Reading a nanobody interface, swap by swap

Our starting design is a nanobody that rests its CDR2 and CDR3 loops against helices and strands of a copper amine oxidase-like N-terminal domain-containing protein from Lentisphaera.

Target sequence: MRKNILIFALLSALSFSCINTPANLKNEEGQYVARNGKVIVHLDKQATDLFYPSLKYLADDLGAQITYSSKTKLAMQGKLDKGYEVSIELEQKLKSVCEVRVYSSRHKKPNDILSNQVISELLPLLQ

Starting nanobody: QVQLVESGGGLVQTGDSLRLSCAASGRTSSINSMGWFRQAPGKERELVAAISRNGRFTYYADFAKGRFTISRDNAKNMLYLRMSSLKPEDTAVYYCAASSSGFLFQTEEDVDYWGQGTQVTVSS

Predicted starting complex, target first:
Amino acid sequence: MRKNILIFALLSALSFSCINTPANLKNEEGQYVARNGKVIVHLDKQATDLFYPSLKYLADDLGAQITYSSKTKLAMQGKLDKGYEVSIELEQKLKSVCEVRVYSSRHKKPNDILSNQVISELLPLLQ
Amino acid sequence: QVQLVESGGGLVQTGDSLRLSCAASGRTSSINSMGWFRQAPGKERELVAAISRNGRFTYYADFAKGRFTISRDNAKNMLYLRMSSLKPEDTAVYYCAASSSGFLFQTEEDVDYWGQGTQVTVSS
Repeated sequence: MRKNILIFALLSALSFSCINTPANLKNEEGQYVARNGKVIVHLDKQATDLFYPSLKYLADDLGAQITYSSKTKLAMQGKLDKGYEVSIELEQKLKSVCEVRVYSSRHKKPNDILSNQVISELLPLLQ
Repeated sequence: QVQLVESGGGLVQTGDSLRLSCAASGRTSSINSMGWFRQAPGKERELVAAISRNGRFTYYADFAKGRFTISRDNAKNMLYLRMSSLKPEDTAVYYCAASSSGFLFQTEEDVDYWGQGTQVTVSS
């Protein structure tokens, strides 16, 4: 899914138009826009440097109970009250480019609002 | 142990602006996200806007976008809703809401503390 989205966006941008890729989608107010509970952002950072700051955000700022974390897979999951859950994955795409993927759900259904909140609050802490 | 008290409601005309305030007291250190709901006669209570503890993230219902602004002052334990370009369909009781959770509430079941409500009436 992710690779197909990037390929589609790249192909559609060959005509000199502005590129609107999933990794940098923002609304008219400059806020990131989740789709199907997921938002993806690219940072000029090393994914291994972002793991503990992201985990700290989930536990301390969002107040999630951490139910999974792995430094080798660069992934974490947290559970919140009222059936909310958040997952964060980090992936080194290029030597200088880290992909940050956030997925949120409520009662097992995708939740865009929470993912938009998470990425908006997390990104400043990672830069 | 958190008390929320709204103020600023009243009767206004179509096109007017109005600012609602909510004062929080009691165990205010336990408050995280805050927001406003409204309930029109014969309708279910619905989310108007929500704001995170540090104010970095806000959410607005579609009917509020571009017309309403939520803000908070944590030093004074105050929550605000500035409403502009008011319409008769904005007539409702407006409720201050708060939660101890870090996520923004999206439905009334997410709310931990409710205010008593303040009436806003917008005449033609």

Numbering is sequential along each chain, with no antibody scheme. All structures here are computed, so every effect on binding is a prediction, not a measurement.

In CDR2, Ser52 hydrogen-bonds to target Glu121, Phe57 lies against target Asn116 and Gln117, and Tyr59 meets target Ile113. In CDR3, Ser101 hydrogen-bonds to target Asp81, and the backbones of Gly102 and Leu104 bond to target Gln117. Between those two, Phe103 nestles among target Leu80, Asp81, Lys82 and Tyr84. Binder Gln106 touches target Tyr84, Asn111 and Ile113. Binder Glu109 and Asp110 form salt bridges with target Arg106, Asp110 also engages target Tyr84, and binder Asp112 pairs with target Lys82.

Each candidate is compared with its parent, the best design so far.

What happens with Leu104→Phe and Glu109→Leu, both in CDR3?

Prediction: affinity decreases. Phe104 makes the same contacts with target Gln117 that leucine does, while Leu109 gives up the salt bridge to target Arg106 and only grazes target Lys82. Binder Tyr59 also leaves target Ile113. The lost charge pair is a plausible cost, though the swaps are not tested separately.

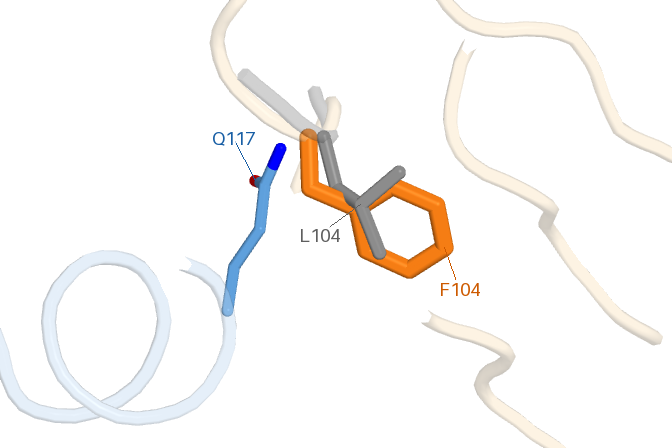
Leu104→Phe beside target Gln117, with the old side chain gray, the new one orange and the target blue. In every panel, a dashed line is a polar contact in that particular model; only those that persist from model to model count as bonds in the text.

Suppose CDR2 takes two tryptophans, Arg56→Trp and Phe57→Trp. Which way does it go?

Prediction: the modelled affinity decreases. Trp56 settles against target Pro124, which arginine only brushes, and Trp57 extends the old ring's contacts to target Ser120 and Glu121. Binder Thr107 gains a hydrogen bond to target Arg106. These added contacts do not explain the decline.

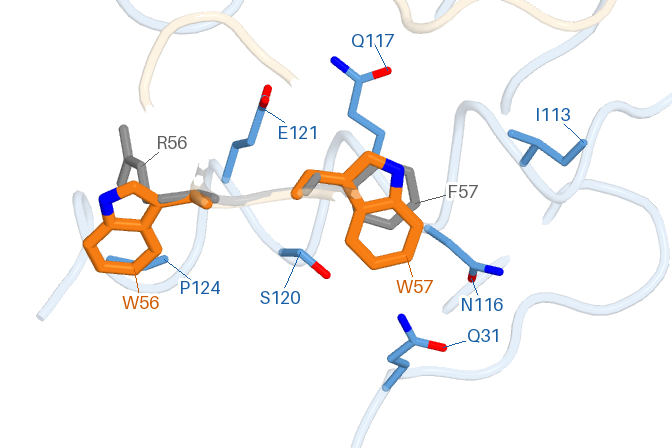
Arg56→Trp and Phe57→Trp with target Asn116, Gln117, Ser120, Glu121 and Pro124.

How about Phe57→Leu in CDR2 with Asp110→Glu in CDR3?

Prediction: affinity decreases sharply, and the nanobody cannot be placed reliably. Leucine removes the ring that lies on target Asn116 and Gln117, and glutamate lengthens the acid that meets target Tyr84 and Arg106. Keeping hydrophobicity and charge is apparently not enough, so shape may matter at either site.

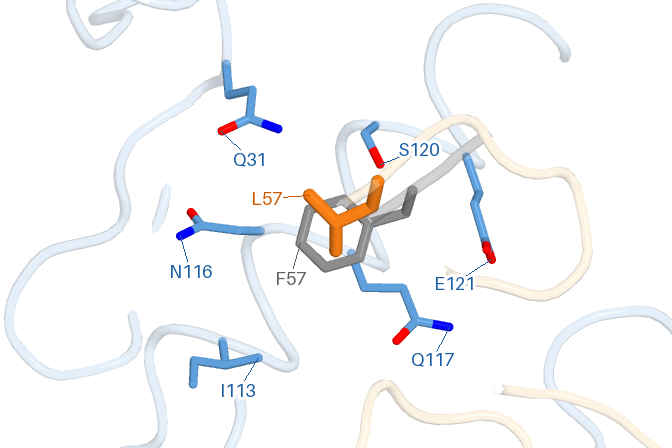
Phe57→Leu with target Ile113, Asn116, Gln117, Ser120 and Glu121.

What if two CDR3 residues grow, through Gly102→Arg and Thr107→Leu?

Prediction: affinity increases, and this candidate becomes the parent. Arg102 keeps the backbone bond to target Gln117, lies along target Leu62 and hydrogen-bonds to the backbone of target Asp60. Arginine suits such a job, with a long nonpolar stem and a tip rich in donors. Leu107 rests on target Arg106, which threonine hardly reaches. Either swap could be responsible, and the gain comes despite lost contacts, including the salt bridge from binder Asp110 to target Arg106.

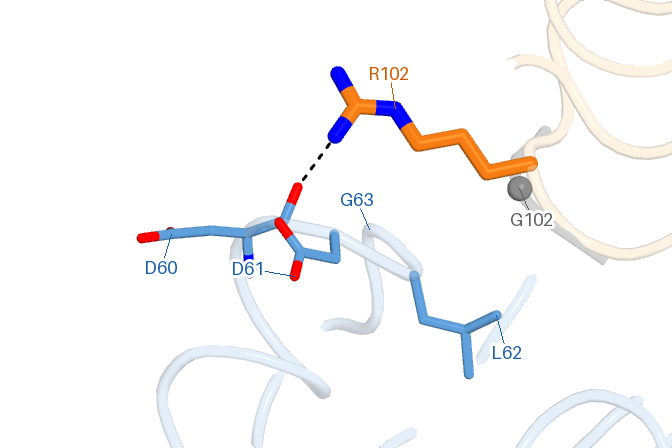
Gly102→Arg with target Asp60, Asp61, Leu62 and Gly63.

On this parent, what do Phe57→Tyr and Tyr59→Pro do in CDR2?

Prediction: a large decrease in affinity. Tyr57 retains target Asn116 and Gln117 and adds Ser120, but Pro59 loses target Ile113 and finds no lasting partner. Proline also lacks a backbone NH, so it may disturb the strand leading out of the loop.

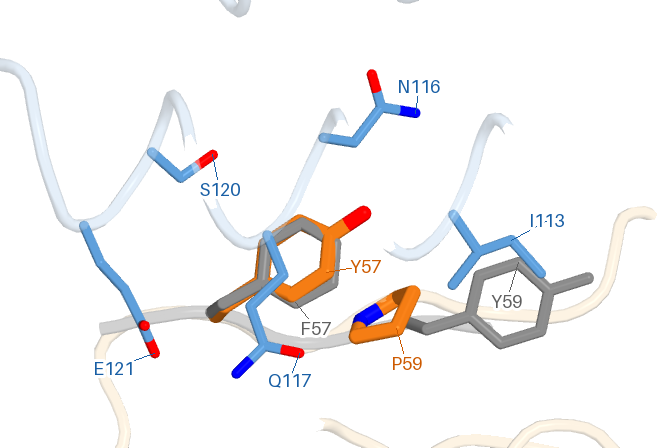
Phe57→Tyr and Tyr59→Pro with target Ile113, Asn116, Gln117 and Ser120.

And if the same positions take Phe57→Trp and Tyr59→Arg?

Prediction: affinity decreases. Arg59 still leans on target Ile113, while Trp57 shifts from target Asn116 and Gln117 to Ser120 and Glu121, hydrogen-bonding to the latter. CDR3 even gains contacts, so the cause is unclear. Both candidates with Trp57 fall behind, but each carries another swap.

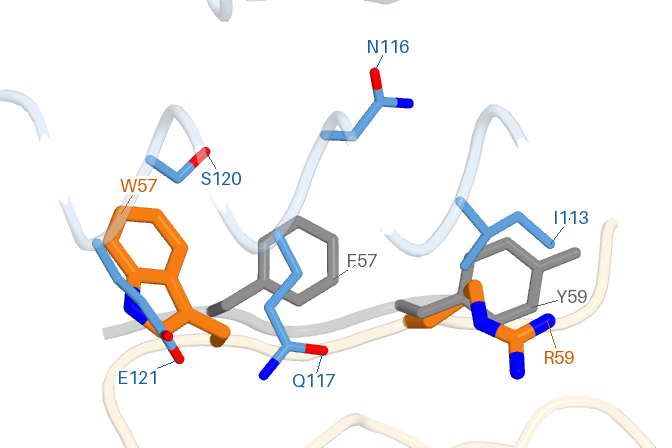
Phe57→Trp and Tyr59→Arg with target Ile113, Asn116, Gln117, Ser120 and Glu121.

Back in CDR3, what would you expect from Phe103→Ile and Gln106→Phe?

Prediction: the expected affinity decreases greatly. Ile103 keeps target Leu80 and Tyr84 but trades Asp81 for Leu114. Phe106 holds only target Ile113, losing Tyr84 and the hydrogen bond to Asn111 that glutamine's amide supplies. Binder Asp110 regains its salt bridge but no longer presses against target Lys82 or Tyr84. A looser fit around that tyrosine may be the trouble.

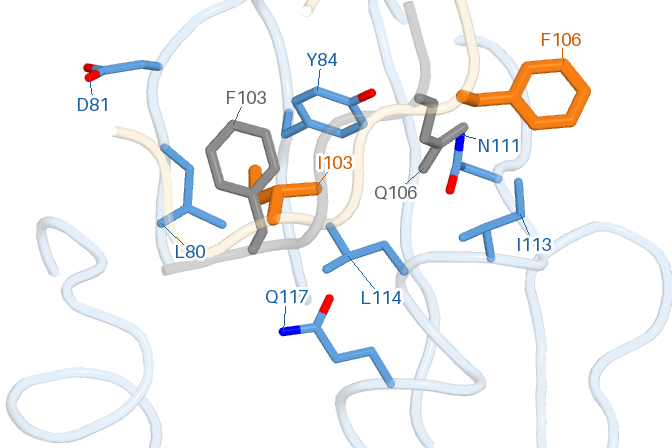
Phe103→Ile and Gln106→Phe with target Leu80, Asp81, Tyr84, Asn111, Ile113 and Leu114.

Where do Ser33→Ala in CDR1 and Glu108→Pro in CDR3 take us?

Prediction: affinity increases, and both swaps carry forward. Neither position holds the target steadily before or after, yet the salt bridge from binder Asp110 to target Arg106 returns. The effect is presumably indirect: proline might stiffen CDR3, or alanine might improve packing within the nanobody.

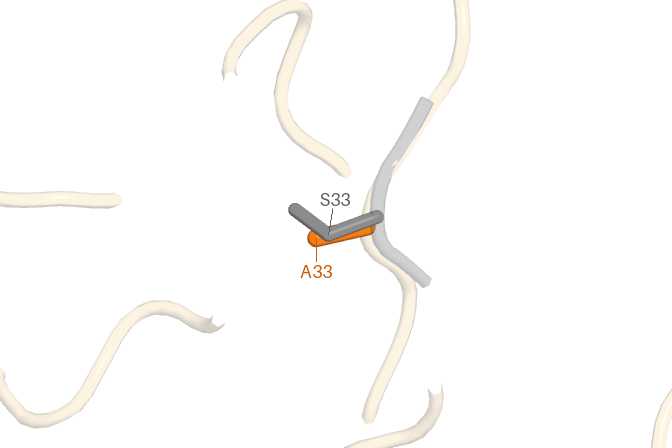
Ser33→Ala, with no target residue near enough to draw.

What comes of exchanging two CDR3 acids for rings, Glu109→Tyr and Asp110→Tyr?

Prediction: affinity decreases steeply, and no trustworthy arrangement of the complex emerges. In the parent, both acids pair with target Arg106, and Asp110 also hydrogen-bonds to target Tyr84. Tyrosines carry no charge to replace those pairings and may be too bulky here.

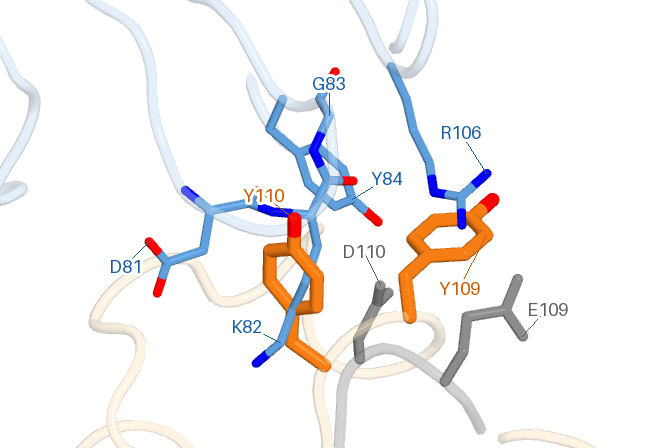
Glu109→Tyr and Asp110→Tyr, laid onto the parent's pose, with target Lys82, Tyr84 and Arg106.

Consider Arg102→Glu with Phe103→Leu. How does CDR3 respond?

Prediction: there is a large decrease in affinity. Glu102 keeps the backbone bond to target Gln117 but loses target Asp60, Asp61 and Leu62. A carboxylate cannot donate hydrogen bonds as arginine does, and those acids probably repel it. Leu103 keeps target Tyr84 and gains Leu114 while releasing Leu80 and Asp81. The salt bridge from binder Asp112 to target Lys82 also breaks.

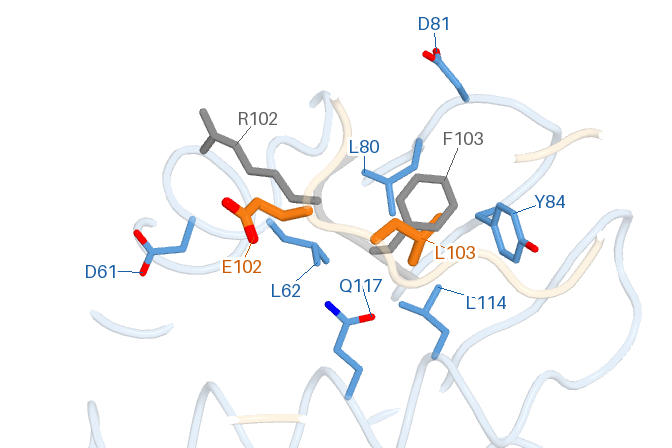
Arg102→Glu and Phe103→Leu with target Asp61, Leu62, Leu80, Asp81, Tyr84 and Leu114.

What about Ser52→Tyr in CDR2 alongside Glu109→Asp in CDR3?

Prediction: affinity decreases by a wide margin. Tyr52, like the parent's serine, only skims the target near Glu121. Asp109 keeps its charge but loses the salt bridge to target Arg106, presumably because it is a carbon shorter. Tyrosine might also crowd the nanobody's own loops, but the contacts do not fully explain so large a drop.

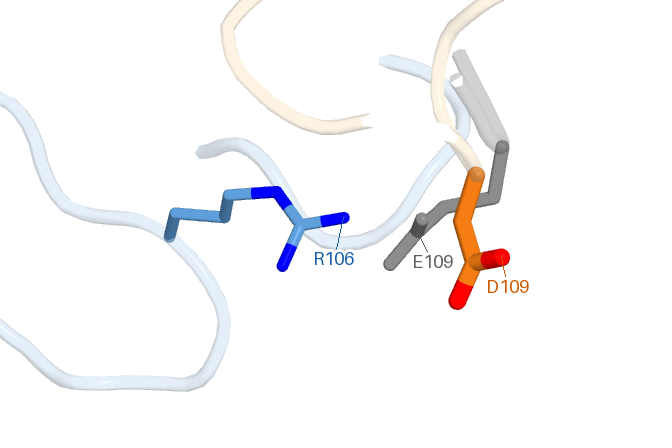
Glu109→Asp with target Arg106.

How does CDR3 fare with Phe103→His and Asp110→Leu?

Prediction: the computed affinity decreases sharply, and the placement is too uncertain to read new contacts. Histidine offers a smaller, more polar ring to target Leu80 and Tyr84. Leucine's side chain can neither hydrogen-bond to target Tyr84 nor form a salt bridge with target Arg106. Either change could unsettle the interface.

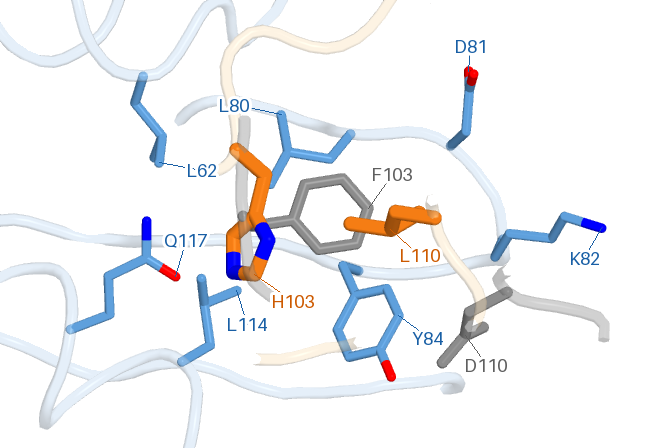
Phe103→His and Asp110→Leu with target Leu80, Asp81, Lys82 and Tyr84.

Take a single CDR3 swap, Leu104→Asn. What is your guess?

Prediction: affinity decreases. The backbone bond to target Gln117 survives, and binder Ser99 and Phe103 gain contacts with target Lys82 and Leu114, respectively, so the contacts offer no explanation. Leucine may support the loop through hydrophobic packing that polar asparagine cannot provide.

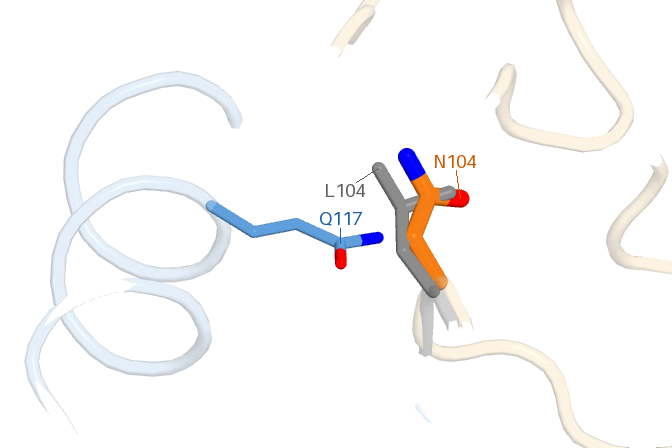
Leu104→Asn with target Gln117.

What if one CDR3 side chain shrinks and another grows, with Phe103→Ser and Asp110→Trp?

Prediction: a steep decrease in affinity, with no dependable model of how the partners meet. Serine leaves little to cover target Leu80 and Tyr84, while tryptophan puts a large neutral ring where a small acid pairs with target Arg106. Both are plausible costs.

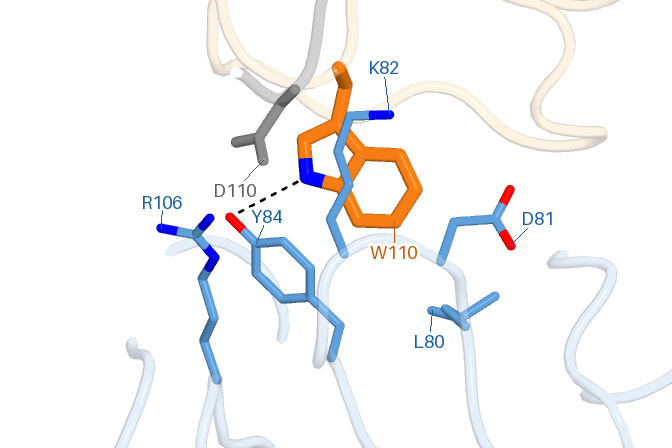
Asp110→Trp with target Leu80, Asp81, Lys82, Tyr84 and Arg106.

What does Phe105→Pro do, alone in the middle of CDR3?

Prediction: affinity increases, and the swap is kept. Neither residue has a lasting contact with the target. Its neighbor Leu104 regains its packing against target Gln117, while binder Asp110 loses the salt bridge to target Arg106. Proline restricts the backbone and may favor the loop shape that fits the target.

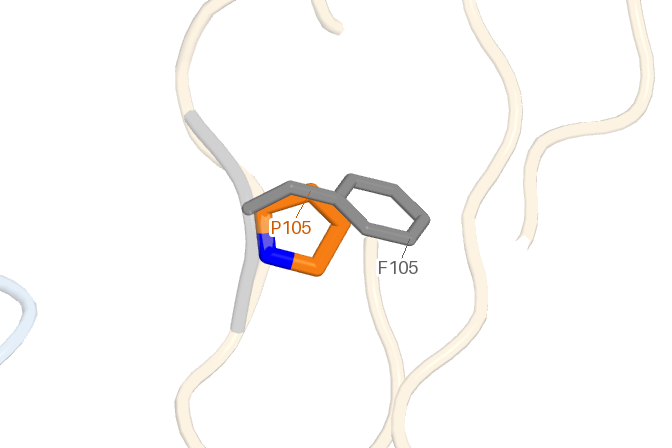
Phe105→Pro, with no target residue near enough to draw.

The best design overall carries Ser33→Ala, Gly102→Arg, Phe105→Pro, Thr107→Leu and Glu108→Pro. Its predicted affinity increases greatly over the start, and its interface is modelled with confidence.

Final nanobody: QVQLVESGGGLVQTGDSLRLSCAASGRTSSINAMGWFRQAPGKERELVAAISRNGRFTYYADFAKGRFTISRDNAKNMLYLRMSSLKPEDTAVYYCAASSSRFLPQLPEDVDYWGQGTQVTVSS

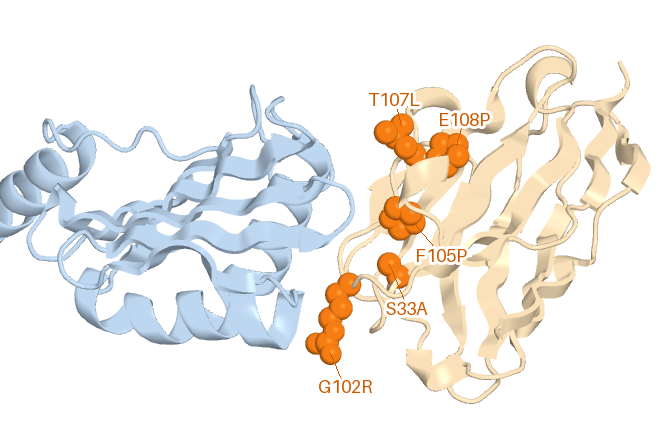
The whole final complex, with the target pale blue, the binder pale orange and the side chains that differ from the start as orange spheres.

So what does this target want from a binder? The predictions favor an interface carried by CDR3. They favor a long, positive donor at binder position 102 reaching target Asp60 to Leu62, phenylalanine at 103 against target Leu80 and Tyr84, and leucine at 104, with the backbone bonded to target Gln117. Further along, they favor glutamine at 106 for target Asn111, leucine at 107 on target Arg106, a short acid at 110 for target Tyr84, and another at 112 for target Lys82. The salt bridge from Asp110 comes and goes among improved designs, so its fit against the tyrosine may matter more. In CDR2, they favor keeping Phe57 and Tyr59 against the target helix. Proline suits binder positions 105 and 108, which make no steady target contact, although only 105 is tested alone.

The predictions argue against an acid at binder position 102, asparagine at 104, proline at 59, extra bulk in CDR2, and replacing binder Phe103, Glu109 or Asp110. Most of these lessons come from paired swaps, so the share of each position remains an inference.